The target is DNA-directed RNA polymerase subunit Rpo5 from Archaea, and the sequence shown may be only one domain of it.

Target sequence: MDVRDHRAVPEHRKMDEEEVEDLLEKFDAGKDDLPKIERTDAALKQMDAEEGDVIEIVRDSPTAGKTNYYRVVVDK

Starting nanobody, the first incumbent: QVQLQESGGGLVQPGGSLRLSCAASGSTSGIDYMGWYRQAPGKQRELVAAILGERVKMYADSVKGRFTISRDNAKNTVYLQMNSLKPEDTAVYYCTADDRKTYTEYWGQGTQVTVSS

Computed backbone of the complex, before any changes:
Amino acid sequence: MDVRDHRAVPEHRKMDEEEVEDLLEKFDAGKDDLPKIERTDAALKQMDAEEGDVIEIVRDSPTAGKTNYYRVVVDK
Amino acid sequence: QVQLQESGGGLVQPGGSLRLSCAASGSTSGIDYMGWYRQAPGKQRELVAAILGERVKMYADSVKGRFTISRDNAKNTVYLQMNSLKPEDTAVYYCTADDRKTYTEYWGQGTQVTVSS
């Protein structure tokens, strides 16, 4: 079963370089300040994620609407 | 599972301050997002502030410069310091947390904040 078809798993998207630069400037942060996700995580299985990629995760709450948060890919 | 307990709400005059607290208990090892939403009567629940990981802070534009979120990781507790309160800040404030391993979102019962003269 594709993990992305599972309704409990939020949408994961790899961000491009410009999006990452804008994000880090907005937060006044470096990649190492972001929460981590392992490259081998099931949510990343269908994409070619590499160490250092930043993943946008959409939290879709029926009561709160959509909220995005972010993780950086790490190797174990 | 995780339980969230809010405290610190109340009635305050415009220009006043309140500090909200939210303590997480239970199976908290996967929690890497904690924050606050608020909902006024007849309006959608909206993000106020959140902490991602240890120090990345997000704020709604309407509260930047007035509210400060912080987290005590040793106690799994998040705080919202609310200064320069306005009547428009009147709402039920809900604590929320997200578990990175199970993708489960948790919500507290809410605490009322009322800003009125």

Every structure and every outcome described here was computed, and no binding was measured. Residues are numbered sequentially along each chain.

## Trial 1: R55K

Residue 55 sits in the binder's second complementarity-determining region (CDR2). In the incumbent, the binder's Arg55 lay against the target's Asp33 and formed a salt bridge with it. The swap put a lysine there, keeping the positive charge on a different side chain.

The variant was predicted to be tolerated, ranking about level with the incumbent, which stayed as it was. Lys55 kept the salt bridge to the target's Asp33 but lost the packing. The likely reason for the small effect is that the charge pairing survived.

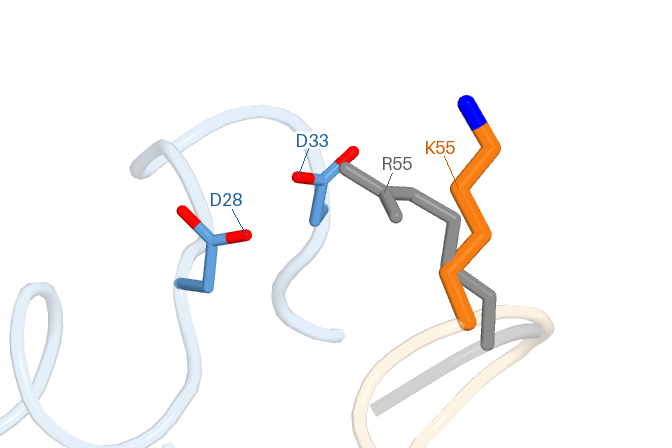
Close-up of R55K, with the old side chain in gray, the new one in orange and the target's Asp28 and Asp33 in blue. These views use one predicted model apiece and draw its polar contacts as dashes; some don't hold up in repeat predictions, and the text doesn't count them.

## Trial 2: R55K, R100L, T104E

This variant combined R55K with two swaps in CDR3. The binder's Arg100 had rested on the target's Arg71, while the binder's Thr104 had no lasting contact with the target. Leucine replaced the first and glutamate the second.

Together the three swaps were predicted to be helpful, and the variant became the new incumbent. Lys55 both packed against the target's Asp33 and bridged to it. Leu100 reached the target's Pro35, Tyr69 and Arg71, and its backbone hydrogen-bonded to Arg71. Glu104 still made no lasting contact. Two older links disappeared: the salt bridge from the binder's Asp32 to the target's Arg71, and the hydrogen bond from the binder's Tyr103 to the target's Asp41.

R55K alone had changed little, so the gain probably came from the other two swaps, though this trial cannot separate them. Leucine's nonpolar side chain plausibly suits the surface of Pro35 and Tyr69.

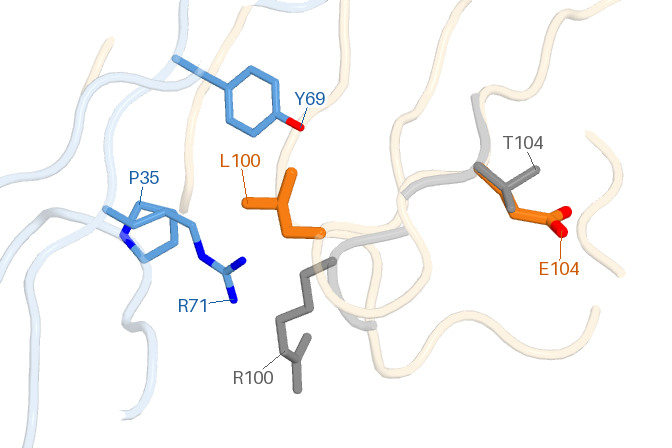
Close-up of R100L and T104E, with the target's Pro35, Tyr69 and Arg71.

## Trial 3: G53Y

The binder's Gly53, in CDR2, had only a marginal contact with the target's Pro35. Glycine has no side chain beyond a hydrogen, and this swap introduced a large aromatic one.

The variant was predicted to be severely damaging, and the incumbent was retained. The model could not place the binder dependably, so no new contacts can be described for Tyr53. A plausible inference is one of size: there may be little room for a bulky side chain here.

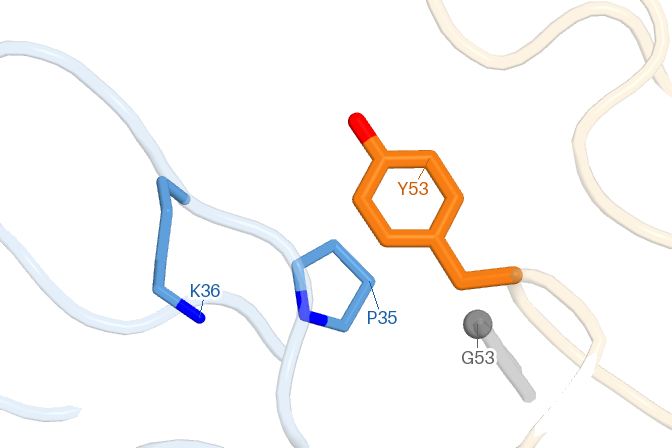
Close-up of G53Y, with the target's Pro35 and Lys36.

## Trial 4: L52F

Next to that glycine in CDR2, the binder's Leu52 packed against three target residues, Pro35, Tyr69 and Tyr70. The swap to phenylalanine kept the side chain nonpolar but made it larger and aromatic.

It was predicted to be harmful, and the incumbent did not change. Phe52 still met the target's Pro35 and Tyr69 but lost Tyr70, while the binder's Val56 gained a contact with the target's Leu34. Phenylalanine's different size and shape may fit this patch less well than leucine's, even though both are nonpolar.

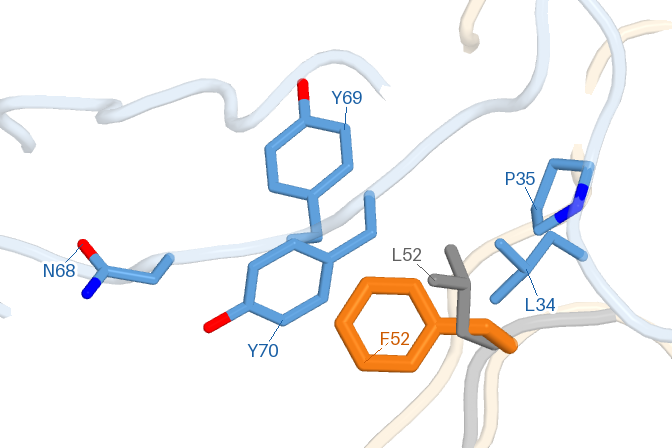
Close-up of L52F, with the target's Leu34, Pro35, Asn68, Tyr69 and Tyr70.

## Trial 5: Y103W

In CDR3, the binder's Tyr103 lay against the target's Val9, Pro10 and His12. The swap replaced one aromatic side chain with a larger one, tryptophan.

This was predicted to be advantageous, and the variant took over as the incumbent. Trp103 kept Pro10 and His12, gave up Val9, and added the target's Ile57, Arg59 and Tyr69. Its backbone also hydrogen-bonded to Arg59. The likely reason is that a larger aromatic surface can cover more of the target.

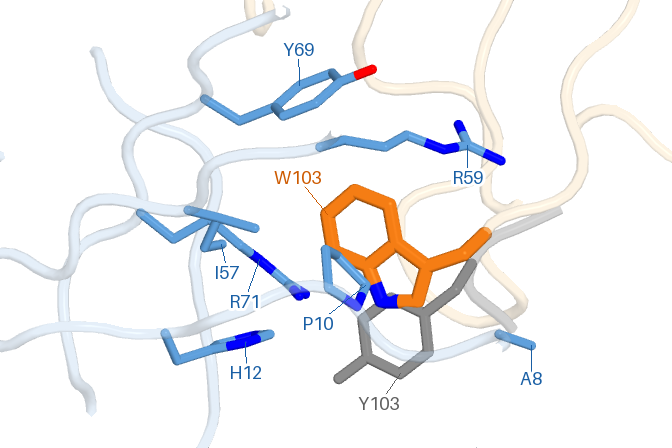
Close-up of Y103W, with the target's Ala8, Pro10, His12, Ile57, Arg59, Tyr69 and Arg71.

## Trial 6: E105L

Two positions further along CDR3, the binder's Glu105 packed against the target's Arg59, formed a salt bridge with it, and hydrogen-bonded to the target's Ser61. The swap replaced this acid with an uncharged, nonpolar leucine.

The prediction was that the change is harmful, so the incumbent held its place. Leu105 kept only light contact with the target's Arg59, Ser61, Thr63 and Ala64. Elsewhere, the binder's Trp107 gained a hydrogen bond to Thr63, while the binder's Arg45 stopped packing against that same residue. Leucine cannot pair with a positive charge, which probably explains much of the loss.

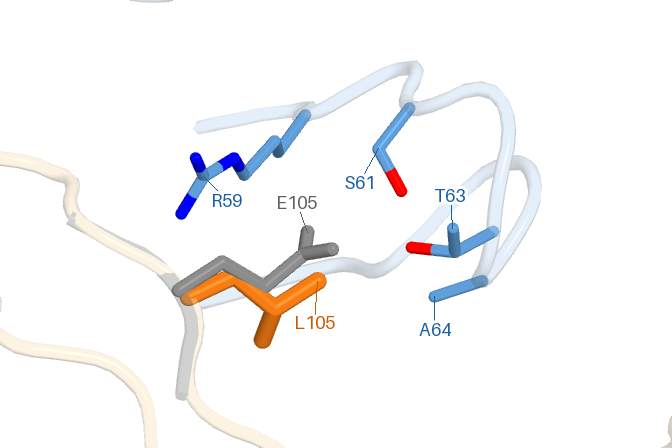
Close-up of E105L, with the target's Arg59, Ser61, Thr63 and Ala64.

## Trial 7: L52F

The swap from Trial 4 returned, now in a binder carrying Trp103. The binder's Leu52 again lay against the target's Pro35, Tyr69 and Tyr70 before the change.

Once more it was predicted to be damaging, and the incumbent stood. Phe52 kept Pro35 and Tyr69 and lost Tyr70, as before. This time the binder's Tyr33 also lost its packing against the target's Thr67. The repeated loss of Tyr70 supports the inference that phenylalanine is a poorer fit in size and shape.

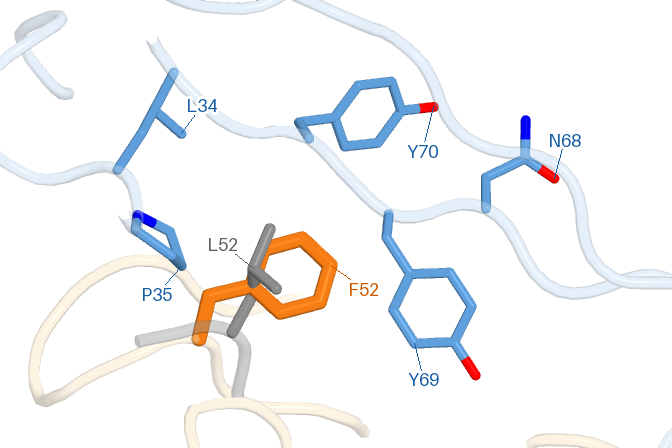
Close-up of L52F in the binder carrying Trp103, with the target's Leu34, Pro35, Asn68, Tyr69 and Tyr70.

## Trial 8: L52Q, G53T, D98G

Three swaps came together here. The binder's Leu52 packed against the target's Pro35, Tyr69 and Tyr70, and its Gly53 only grazed Pro35. In CDR3, the binder's Asp98 formed a salt bridge with the target's Arg59 and both packed against and hydrogen-bonded to Tyr69. The replacements were glutamine, threonine and glycine.

The combination was predicted to be highly harmful, and the incumbent was kept. No reliable placement emerged, so the new contacts are unknown. The set removed a nonpolar side chain and an acidic one, either of which could matter, but the trial cannot assign blame among the three swaps.

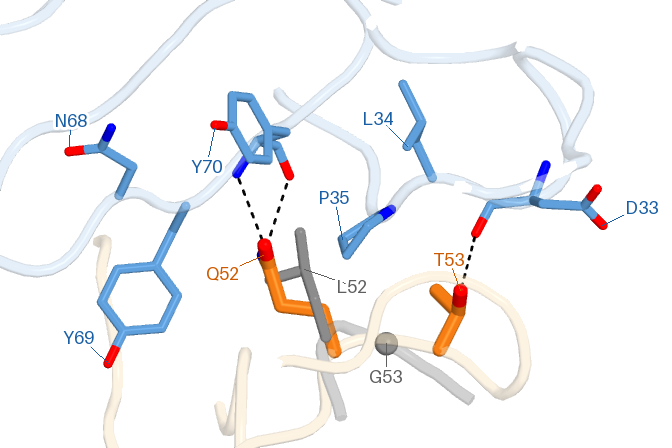
Close-up of L52Q and G53T, with the target's Asp33, Leu34, Pro35, Asn68, Tyr69 and Tyr70.

## Trial 9: D32E

The binder's Asp32, in CDR1, packed against the target's Pro35. Its earlier salt bridge to the target's Arg71 had been absent since Trial 2. The swap to glutamate preserved the negative charge and lengthened the side chain.

The variant was predicted to be helpful and became the new incumbent. Glu32 packed against Pro35 just as Asp32 had, with no other change recorded at the interface. The contacts therefore do not explain the improvement.

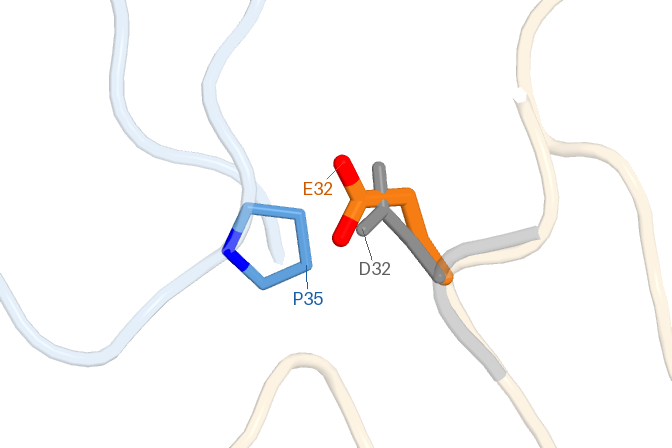
Close-up of D32E, with the target's Pro35.

## Trial 10: V56T

The binder's Val56, in CDR2, packed against the target's Phe27 and Asp33. Threonine is close to valine in size but carries a polar hydroxyl group.

Despite that similarity, the swap was predicted to be very damaging, and the incumbent remained. Thr56 still packed against Phe27 but no longer against Asp33. The added polarity may suit the surface beside the aromatic Phe27 less well, although the one lost contact seems small for so large a drop.

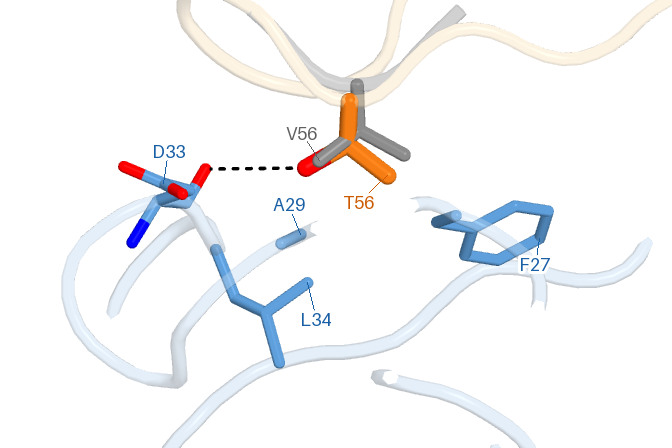
Close-up of V56T, with the target's Phe27, Ala29, Asp33 and Leu34.

## Trial 11: E104Y

The binder's Glu104, introduced in Trial 2, now touched the target's Asp5 and Arg59 only lightly. The swap exchanged its acidic side chain for a large aromatic one.

The change was predicted to be harmless, with the variant about equal to the incumbent, which was not replaced. Tyr104 packed against a different target residue, Arg7. One modest contact had given way to another, which may be why the ranking hardly moved.

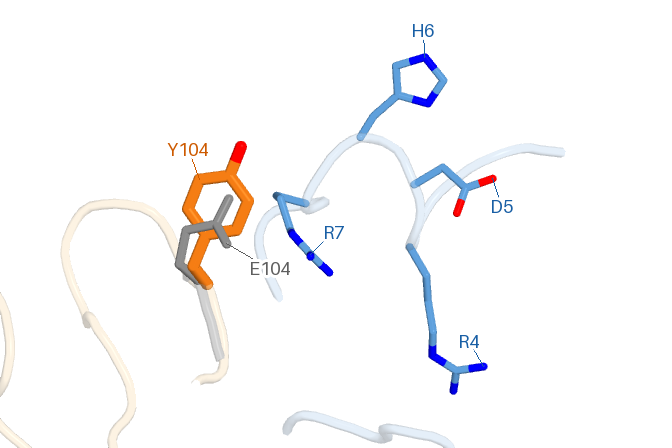
Close-up of E104Y, with the target's Arg4, Asp5, His6 and Arg7.

## Trial 12: L52D

In the current incumbent, the binder's Leu52 packed against the target's Pro35 and Tyr70. This swap gave the position a short, negatively charged side chain.

The variant was predicted to be harmful and was not carried forward. Asp52 formed a salt bridge with the target's Arg71, as did the binder's Glu32, and the side chain of the binder's Tyr37 hydrogen-bonded to the backbone of the target's Ala64. Against these gains, Glu32 and Leu100 both left Pro35, and the binder's Arg45 left Thr63. The new charge pairing apparently did not repay the lost nonpolar packing.

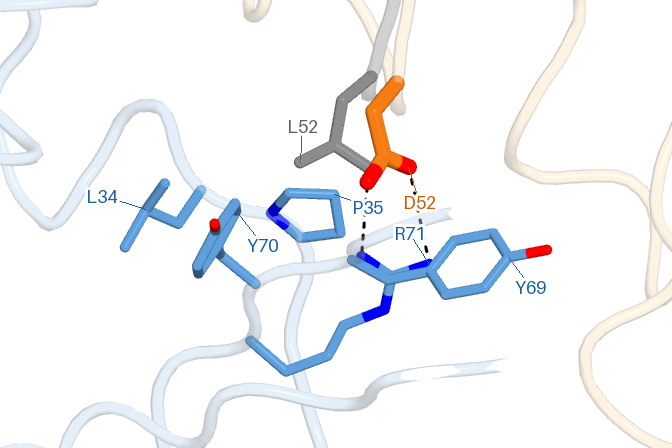
Close-up of L52D, with the target's Leu34, Pro35, Tyr69, Tyr70 and Arg71.

## Trial 13: G53F

The binder's Gly53 still had only a slight contact with the target's Pro35. Phenylalanine is about as bulky as the tyrosine of Trial 3 but lacks its hydroxyl group.

The swap was predicted to be severely harmful, leaving the incumbent in place. Again the binder could not be positioned with confidence, so Phe53 has no contacts to report. Two aromatic residues had now failed here in the predictions, with and without a hydroxyl, which is consistent with a limit on size.

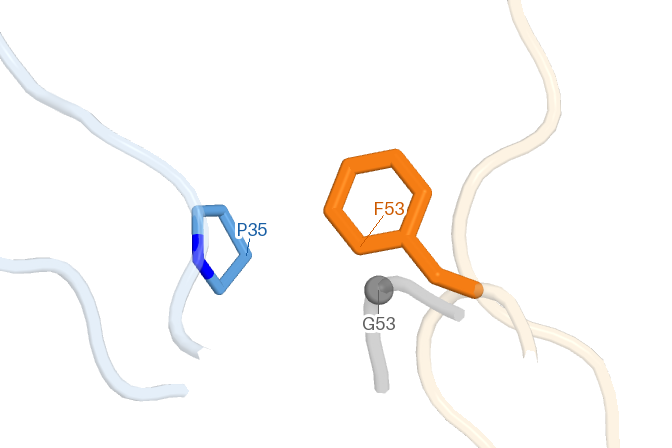
Close-up of G53F, with the target's Pro35.

## Trial 14: W103Y

This swap reversed the change made in Trial 5, but in a binder that now also carried Glu32. The binder's Trp103 packed against the target's Pro10, Ile57 and Tyr69, and its backbone hydrogen-bonded to Arg59.

Restoring tyrosine was predicted to be strongly damaging, and the incumbent kept tryptophan. Tyr103 returned to the target's Val9, Pro10 and His12. Its backbone bond to Arg59 survived, but the neighboring Glu105 lost its salt bridge with that residue. The smaller aromatic side chain probably covers less of the surface around Ile57 and Tyr69.

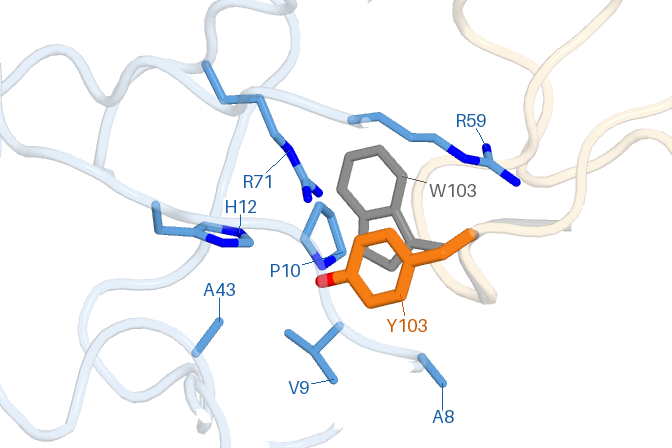
Close-up of W103Y, with the target's Ala8, Val9, Pro10, His12, Ala43, Arg59 and Arg71.

## Trial 15: L100S

The binder's Leu100, another arrival from Trial 2, packed against the target's Pro35, Tyr69 and Arg71, with a backbone hydrogen bond to Arg71. Serine is smaller and polar.

The swap was predicted to be extremely harmful, and the incumbent was unchanged. Ser100 kept a hydrogen bond to Arg71 but none of the packing. The binder's Glu32 gained a salt bridge with Arg71 while losing its contact with Pro35. The likely reason is the loss of nonpolar bulk, which the polar contacts did not offset.

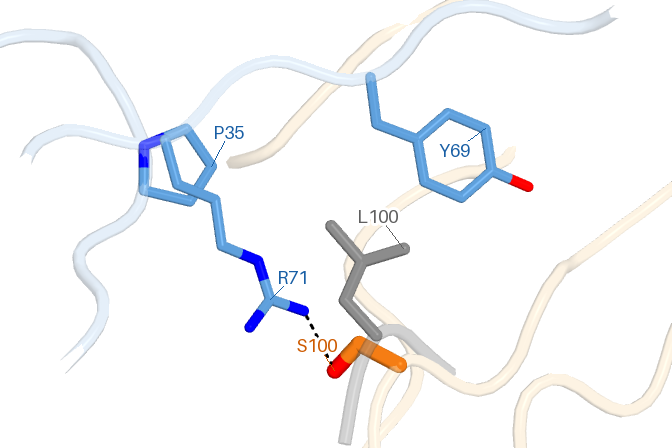
Close-up of L100S, with the target's Pro35, Tyr69 and Arg71.

## Trial 16: K55T

The binder's Lys55 packed against the target's Asp33. The swap to threonine removed the positive charge and shortened the side chain.

It was predicted to be tolerated: the variant ranked close to the incumbent and did not displace it. Thr55 made only faint contact with Asp33. Little seems to depend on this contact, since arginine, lysine and threonine all gave similar predicted results when changed alone.

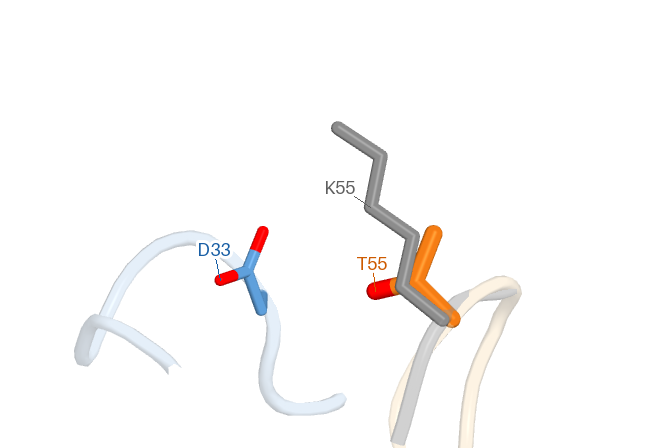
Close-up of K55T, with the target's Asp33.

## Trial 17: D98Y

The binder's Asp98 formed a salt bridge with the target's Arg59 and both packed against and hydrogen-bonded to Tyr69. Tyrosine replaced its small acidic side chain with a large, uncharged aromatic one.

The prediction was damaging, and the incumbent persisted. Tyr98 packed against both Arg59 and Tyr69, but the salt bridge and hydrogen bond were gone. Trp103 also lost its backbone bond to Arg59 and its packing on Tyr69, gaining only Val9, and the binder's Tyr33 left Thr67. Losing the negative charge beside Arg59 is a likely cause.

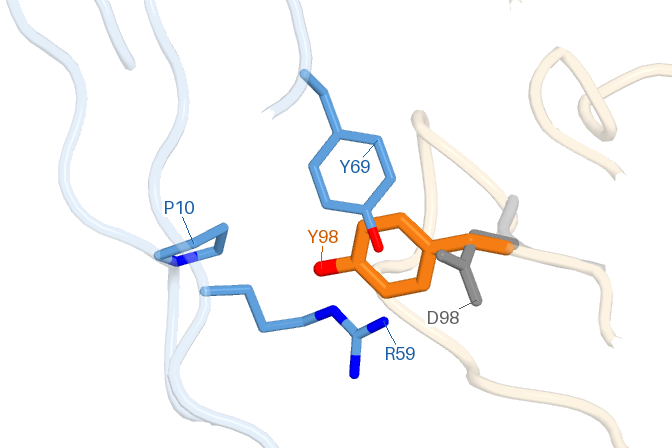
Close-up of D98Y, with the target's Pro10, Arg59 and Tyr69.

## Trial 18: E104P

The binder's Glu104 had only light contacts with the target's Asp5 and Arg59. The swap introduced proline, which is uncharged and has a rigid ring.

It was predicted to be profoundly damaging, and the incumbent stayed. Pro104 retained a slight contact with Arg59 and lost the one with Asp5. So small a change in contacts does not explain so large a drop.

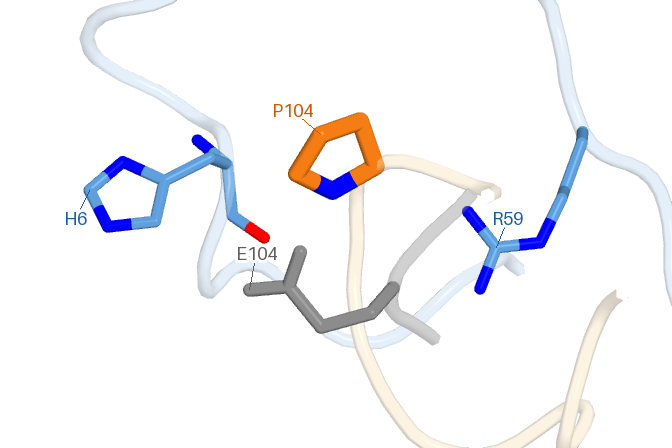
Close-up of E104P, with the old binder laid onto the new pose and the target's His6 and Arg59 shown.

## Trial 19: T102N, W103F, E105Y

Three CDR3 swaps were made at once. The binder's Thr102 had no lasting contact with the target. Trp103 packed against the target's Pro10, Ile57 and Tyr69, with a backbone hydrogen bond to Arg59, and Glu105 held a salt bridge with Arg59 and a hydrogen bond to Ser61. Asparagine, phenylalanine and tyrosine took their places.

Together they were predicted to be gravely harmful, and the incumbent survived. The binder's placement was too uncertain for new contacts to be read. Loss of Glu105's charge and Trp103's larger aromatic surface may both have contributed, but the swaps were not separated.

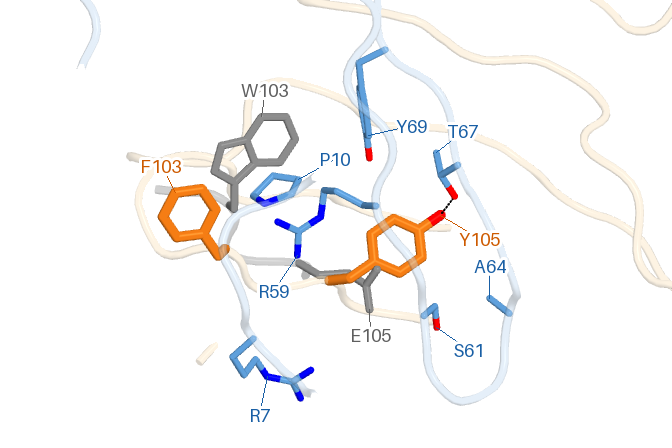
Close-up of W103F and E105Y, with the target's Arg7, Pro10, Arg59, Ser61, Ala64, Thr67 and Tyr69.

## The overall best design

The best design was the incumbent set in Trial 9, carrying D32E, R55K, R100L, Y103W and T104E. It ranked far above the starting nanobody in the predictions, though its modelled interface is only moderately certain.

Final nanobody: QVQLQESGGGLVQPGGSLRLSCAASGSTSGIEYMGWYRQAPGKQRELVAAILGEKVKMYADSVKGRFTISRDNAKNTVYLQMNSLKPEDTAVYYCTADDLKTWEEYWGQGTQVTVSS

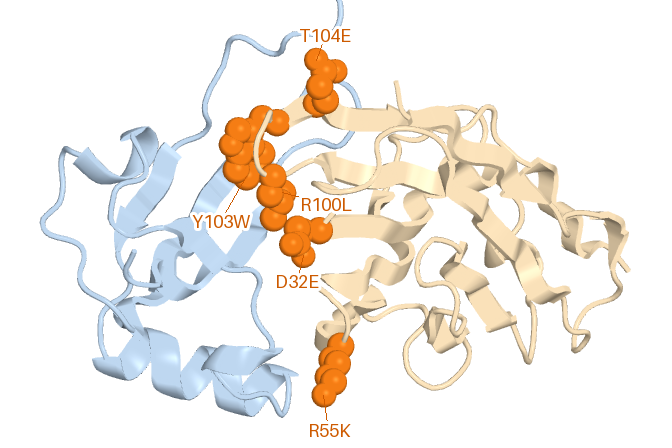
The whole final complex, with the target in pale blue, the binder in pale orange and the side chains that differ from the start as orange spheres.

## What this target wants from a binder

The predictions favor nonpolar side chains against the target's Pro35, Tyr69 and Tyr70. Leucine is the best choice seen at binder position 52, where phenylalanine and aspartate both fared worse. Leucine is also favored at position 100, where serine was far worse; its advantage over arginine is less certain, because that swap arrived with others. Valine is preferred at position 56, beside the target's Phe27 and Asp33, and even threonine was costly there.

Around the target's Arg59, the predictions favor acidic side chains at binder positions 98 and 105. Tyrosine at 98 and leucine at 105 each lost the salt bridge and ranked lower. Between them, position 103 calls for a large aromatic residue: tryptophan outranked tyrosine in both directions of the swap, reaching the target's Pro10, Ile57 and Tyr69.

At position 32, glutamate is favored over aspartate, for reasons the contacts do not reveal. Position 55 is more forgiving, accepting arginine, lysine or threonine near the target's Asp33. Position 104 accepted glutamate or tyrosine, but proline is best avoided.

Glycine should be kept at position 53, where tyrosine and phenylalanine were both strongly disfavored; threonine there was seen only alongside other swaps, so its own effect is unknown. More broadly, the predictions warn against trading nonpolar packing near Pro35 for a new polar contact with Arg71, a trade that ranked lower at both positions 52 and 100.